# Substitutions in a minibinder against a Halorientalis universal stress protein

The target was a universal stress protein from Halorientalis: MVFLVPYDGSELSKAALERATDFASDEEIIALTVIPSGRHYAEMKGWTDETVAADDVQSRLEAEVADIAPQATFEVVRTESRPPSAKIAKIIRRKAIAHDASVVFLGSAHAGRRTSPVSSIGPGVVSDESYDVYLARTRN

The starting design was a 65-residue minibinder: QFFQYIFQLIFEDNKFKLVATLQEGEGEEEEEEEEAVEVEEVENPEAAKRVFRRLLRRVRRLRAQ

Predicted structure:
Amino acid sequence: MVFLVPYDGSELSKAALERATDFASDEEIIALTVIPSGRHYAEMKGWTDETVAADDVQSRLEAEVADIAPQATFEVVRTESRPPSAKIAKIIRRKAIAHDASVVFLGSAHAGRRTSPVSSIGPGVVSDESYDVYLARTRN
Amino acid sequence: QFFQYIFQLIFEDNKFKLVATLQEGEGEEEEEEEEAVEVEEVENPEAAKRVFRRLLRRVRRLRAQ
Repeated sequence: MVFLVPYDGSELSKAALERATDFASDEEIIALTVIPSGRHYAEMKGWTDETVAADDVQSRLEAEVADIAPQATFEVVRTESRPPSAKIAKIIRRKAIAHDASVVFLGSAHAGRRTSPVSSIGPGVVSDESYDVYLARTRN
Repeated sequence: QFFQYIFQLIFEDNKFKLVATLQEGEGEEEEEEEEAVEVEEVENPEAAKRVFRRLLRRVRRLRAQ
């Protein structure tokens, strides 16, 4: 069985990955990162700085995942520049189905915010699918 | 038809609770209190694993019927 954890370097996705690690017994943990082409998305997410080029973004995110969840498998999906959030959600759903995931662990903020491009991928993943969902929340 | 459970660990009334809510149909889960299908109190977040694993097995059994 598989726990699938979409990971984007945010505190919420880190919390989700930690929880998946805590709750797993014999499940494989797959940390799934979607990396759009070009620099724009990576800069928006804070994946780059003056010392980390776009080509090194995957290695940086992989190292972050390994630090949080050494047992997790790191998986990358590359896609076009500036993908709409619905496409990212579709990629996540397709990967959950392909891996026969039992649970998808998502970071979710409940603080009344519904209109953030990044936060809108949650509804597209939470749907009538063959997997269940764990929501890791912001602690405040 | 598939069911989807949404699991959350919440802190309420000075207690940790692991909650599983059934996501089905277009119920009007308004901003008011949602009715959880399964709720178990846990002593602390570290104790939640055993409860989560038990709830997950239970909901999987229900789905397989």

The site comprised a target strand, D132 to L135, its flanking loops, and a neighbouring hydrophobic patch around F23 and V103. The binder's first strand paired with the target strand through backbone hydrogen bonds, while its helix covered the patch. All structures and outcomes described here were predicted computationally, and none was tested by experiment. Each round modified the running best and was compared with it.

## Round 1: F52I

F52, on the binder's helix, lay against target F23 and Y134. With isoleucine there, the design was predicted to bind far worse and was discarded. No reliable binding pose emerged, suggesting that the smaller, branched side chain could not replace the ring as an anchor.

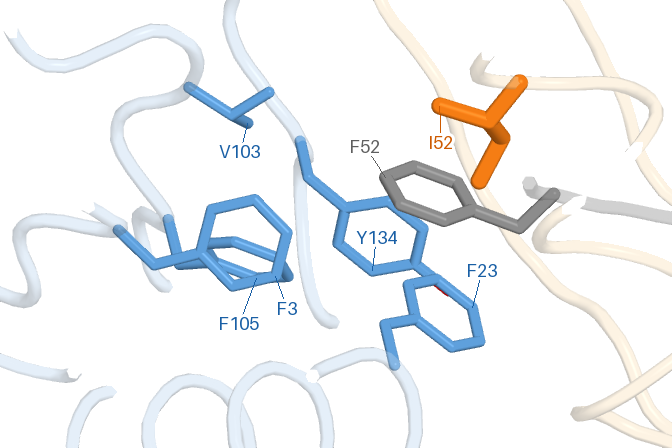
F52I, with the old side chain gray, the new one orange, and target F3, F23, V103, F105 and Y134 blue. Dashes in these pictures mark polar contacts in a single prediction; the text counts only contacts that most of the models share.

## Round 2: Q8E+P45M

Binder Q8, on the first strand, touched target L135 and hydrogen-bonded to R137, while the helix residue P45 only grazed target R19. The pair was predicted to improve binding and gave the new running best. E8 formed a salt bridge with target R137, and M45 rested against target R19, D22 and F23. Charge pairing, added packing or both could explain the gain.

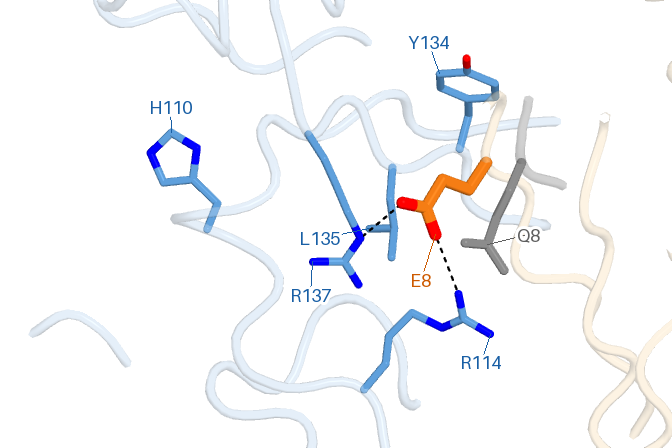
Q8E beside target Y134, L135 and R137.

## Round 3: L62A

Binder L62, late in the helix, had no stable contact with the target. The alanine variant underperformed badly in silico and was dropped. A62 made no stable contact either, so the interface offered no explanation; leucine may have supported the binder's own fold.

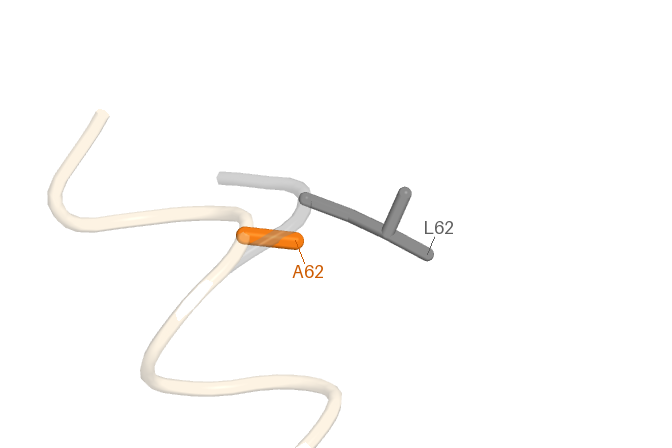
L62A, with no target residue near enough to draw.

## Round 4: R63Y

Near the end of the binder's helix, R63 formed a salt bridge with target D132 and a hydrogen bond to the backbone of target E129. Tyrosine was predicted to impair binding severely and was rejected. The binder could no longer be placed with confidence, plausibly because a neutral ring could not replace the charge pair.

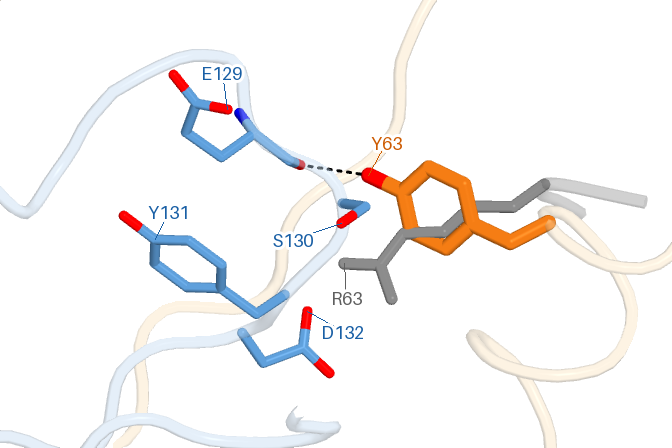
R63Y with target E129, S130, Y131 and D132.

## Round 5: E8L

Leucine replaced binder E8, the strand residue paired with target R137. This variant was predicted to bind worse, so glutamate stayed. L8 still touched R137 but could not form the salt bridge, implying that the negative charge contributed beyond packing alone.

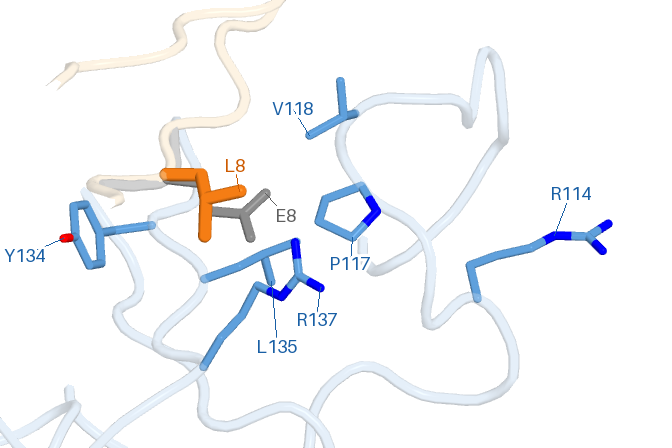
E8L near target Y134, L135 and R137.

## Round 6: Q4I

From the binder's first strand, Q4 hydrogen-bonded to the target backbone at V126, D128 and Y131. Isoleucine underperformed by a wide margin in silico and was not kept. The resulting pose was uncertain, probably because a hydrocarbon side chain could not satisfy the loop's polar backbone.

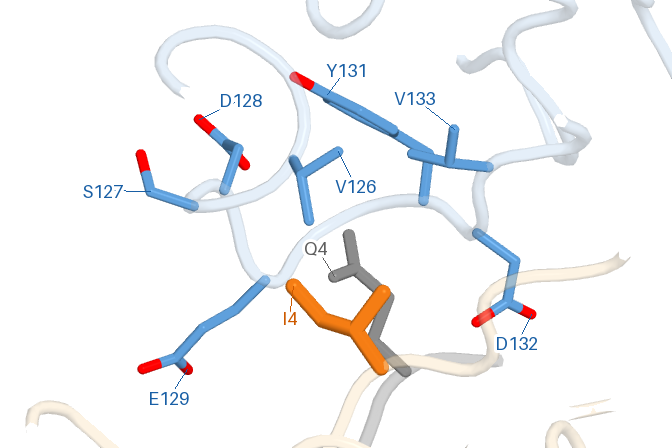
Q4I beside target V126, S127, D128 and Y131.

## Round 7: E33R

E33 sat in a binder loop without any lasting target contact. With arginine, the design was predicted to bind better and became the running best. R33 only brushed target S127, too little to explain the gain. The charge reversal may have suited the nearby acidic target residues, including D128.

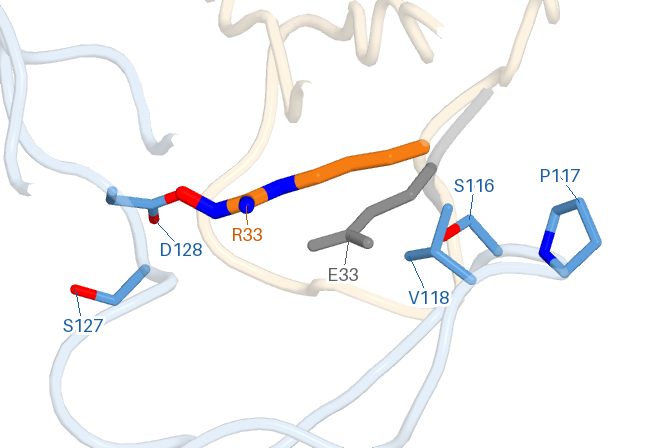
E33R near target P117, V118, S127 and D128.

## Round 8: L9R+R60K

Binder L9, on the first strand, lightly touched target R19, Y134 and L135; the helix residue R60 skimmed target M1, E27 and S102. Together the substitutions were predicted to impair binding, and neither was retained. R9 hydrogen-bonded to the backbone of target N140 but lay close to target R19, which lost its packing with binder M45. K60 grazed target M1. Repulsion between the arginines was a plausible cause, although neither substitution was tried alone.

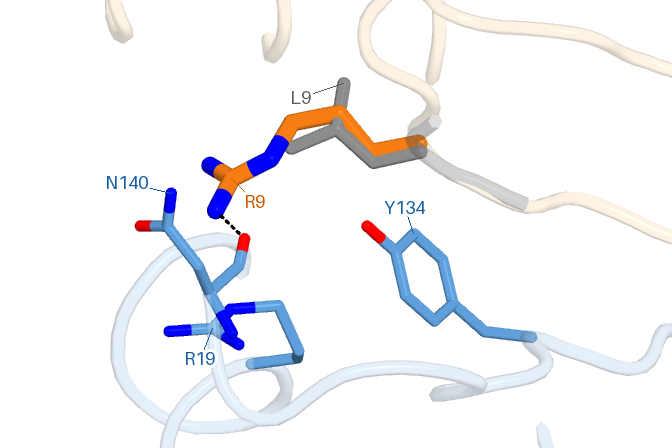
L9R with target R19, Y134 and N140.

## Round 9: F52I

Isoleucine again replaced binder F52, which now nestled among target F3, F23, V103 and F105. The variant was predicted to bind far worse, and phenylalanine remained. I52 contacted only target F23 and Y134, apparently lacking the reach to fill the hydrophobic patch.

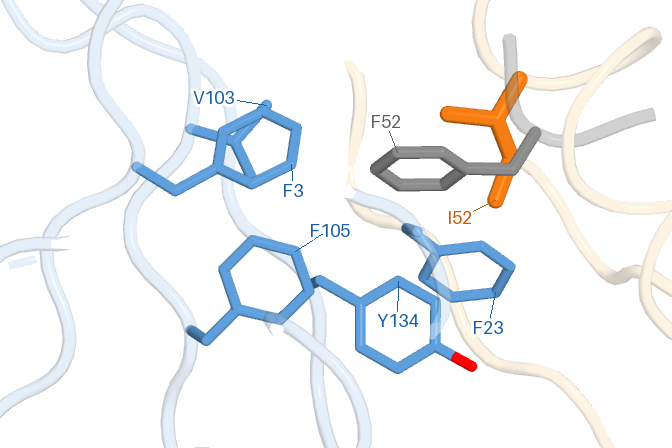
F52I among target F3, F23, V103, F105 and Y134.

## Round 10: M45F

On the binder's helix, M45 lay across target R19, D22 and F23. Phenylalanine underperformed in silico and was set aside. F45 met target R19 and N140 but left D22 and F23, suggesting that flexible methionine followed the target helix better than a rigid ring.

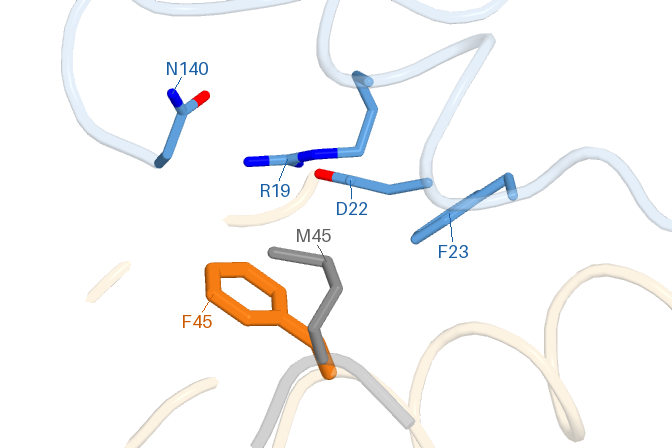
M45F beside target R19, D22, F23 and N140.

## Round 11: A47G

Binder A47, also in the helix, made no persistent target contact. Glycine left predicted binding essentially unchanged, and the running best stood. G47 likewise stayed off the target, and any cost to helix stability was apparently small.

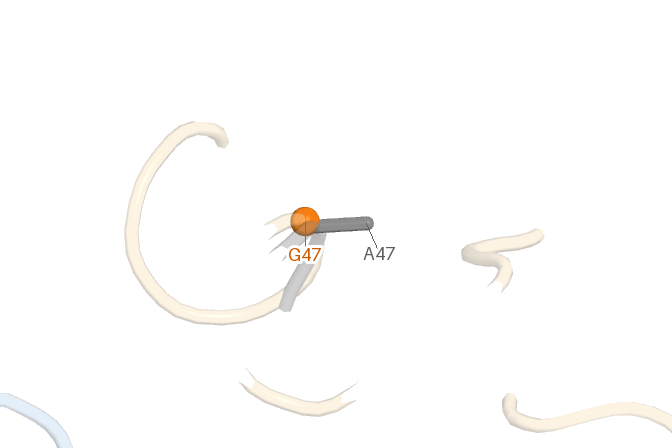
A47G, with no target residue within drawing distance.

## Round 12: F16Y

F16, on the binder's second strand, had no regular partner on the target. The tyrosine variant outperformed the running best in silico and replaced it. Y16 just reached target N140, and binder L9 gained packing against target Y134. The hydroxyl may have suited the polar edge of the site, or the benefit may have been indirect.

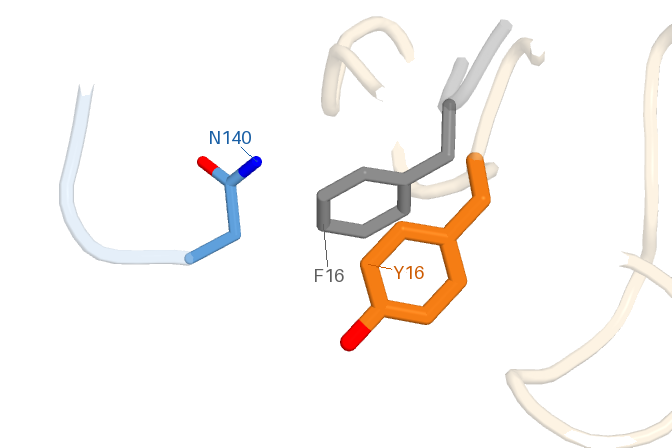
F16Y near target N140.

## Round 13: F2W+K49R

Binder F2, on the first strand, leaned on target D128, while the helix residue K49 lay against target F23 and hydrogen-bonded to the backbone of A24. The double variant was predicted to bind about equally well and was not adopted. W2 contacted target E129 instead, and R49 reproduced the contacts of lysine, suggesting an exchange of comparable interactions.

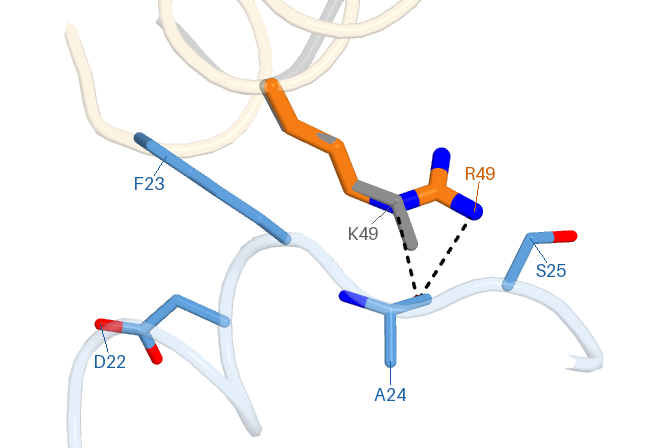
K49R with target D22, F23, A24 and S25.

## Round 14: K49R

Binder K49, in contact with target F23 and A24, was next changed alone. Predicted binding hardly moved, so lysine stayed. R49 kept both contacts, as might be expected of another long, basic side chain, although binder R53 lost its hydrogen bond to target S25. By inference, F2W had also mattered little.

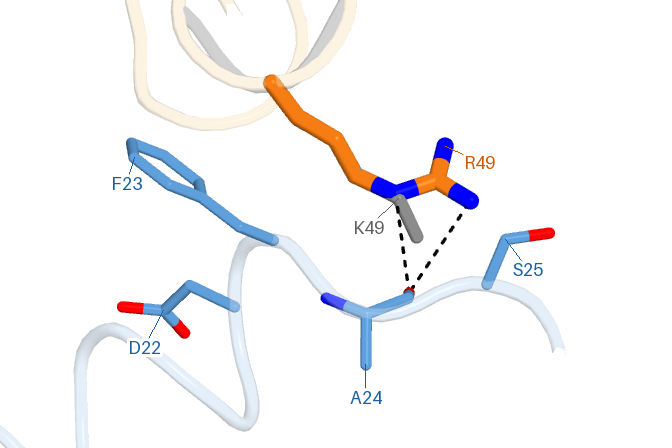
K49R beside target residues D22 to S25.

## Round 15: F7W+R60Q

On the binder's first strand, F7 made backbone hydrogen bonds with target V133 and L135 and rested on Y134; the helix residue R60 grazed target M1 and S102. The pair was predicted to impair binding greatly and was rejected. W7 kept those contacts and added a hydrogen bond and packing with target D132, while Q60 settled against target M1. However, the pose shifted, and binder E8, L9 and M45 lost packing with target R137, Y134 and R19, respectively. Either substitution could have been responsible.

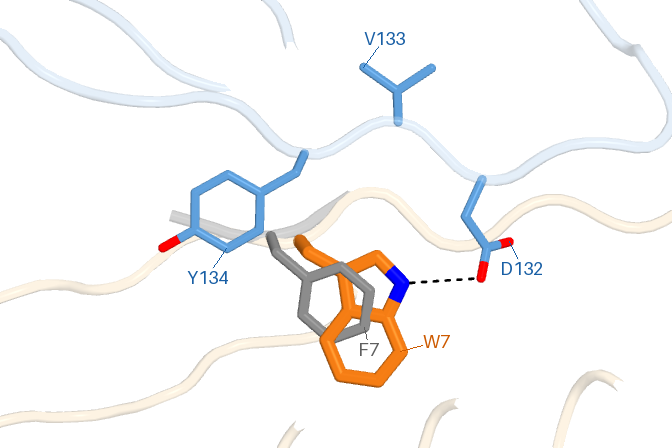
F7W with target D132, V133 and Y134.

## Round 16: F7W+K49R

Binder F7, on target Y134, was substituted together with binder K49, on target F23 and A24. This design was predicted to bind far worse and was discarded. W7 again engaged target D132, and R49 added contacts with target D22 and S25. Binder E8, L9 and F52 lost packing with target R137, Y134 and F3, respectively. Since K49R alone had been neutral, tryptophan was the likelier cause.

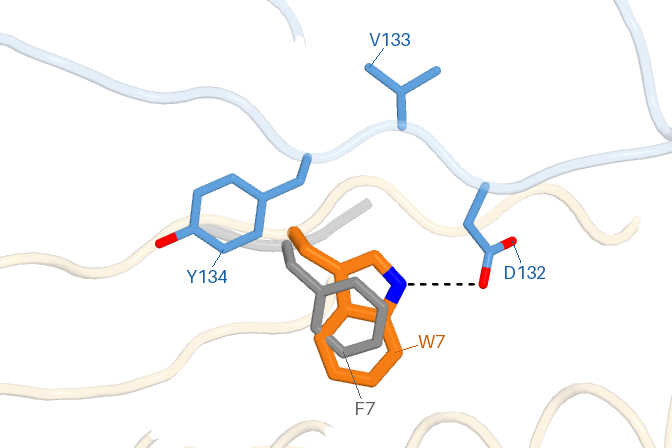
F7W beside target residues D132 to Y134.

## Round 17: F7W

Binder F7, paired with the target strand and resting on target Y134, was changed alone. The variant underperformed markedly in silico, leaving the running best in place. W7 preserved the backbone pairing and bonded to target D132, but binder E8 lost its packing and salt bridge with target R137, and binder L9 left target Y134. Tryptophan thus sufficed for a large predicted loss, probably because its bulk displaced neighbouring residues.

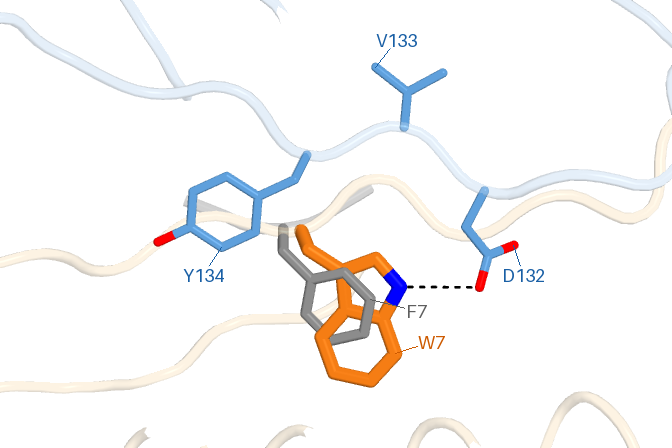
F7W near target D132, V133 and Y134.

## The final design

The overall best carried Q8E+P45M+E33R+F16Y. Its interface was modelled with confidence, and it was predicted to bind far better than the starting design.

Its sequence was: QFFQYIFELIFEDNKYKLVATLQEGEGEEEEEREEAVEVEEVENMEAAKRVFRRLLRRVRRLRAQ

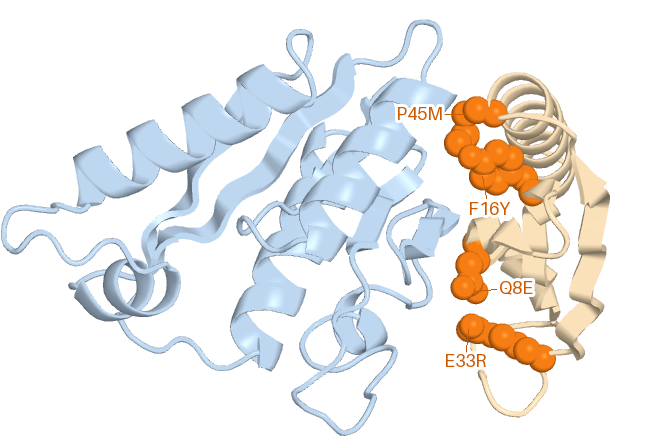
The final complex, with the target pale blue, the binder pale orange and the side chains that differ from the start as orange spheres.

## What the predictions favored

The predictions favored a binder strand paired with target V133 and L135. Along it, they preferred glutamine at position 4 to hydrogen-bond with the target loop, phenylalanine at 7 and leucine at 9 against target Y134, and glutamate at 8 opposite target R137.

On the binder's helix, they favored an aromatic ring at 52 among target F3, F23, V103 and F105, flexible methionine at 45 along the target helix, and arginine at 63 opposite target D132. Position 49 accepted lysine or arginine. Binder R53, paired with target E27, and L56, against target V103, also lined the interface but were never varied. At the binder's periphery, arginine was preferred at 33 and tyrosine at 16.

The predictions disfavored replacing the polar contacts at binder positions 4, 8 and 63 with aliphatic or aromatic groups, shrinking F52, and placing bulkier rings at 7 or 45. Positive charge beside target R19 was also suspect, though never isolated. Trimming binder L62 was costly too, so a residue without target contacts could not be assumed dispensable.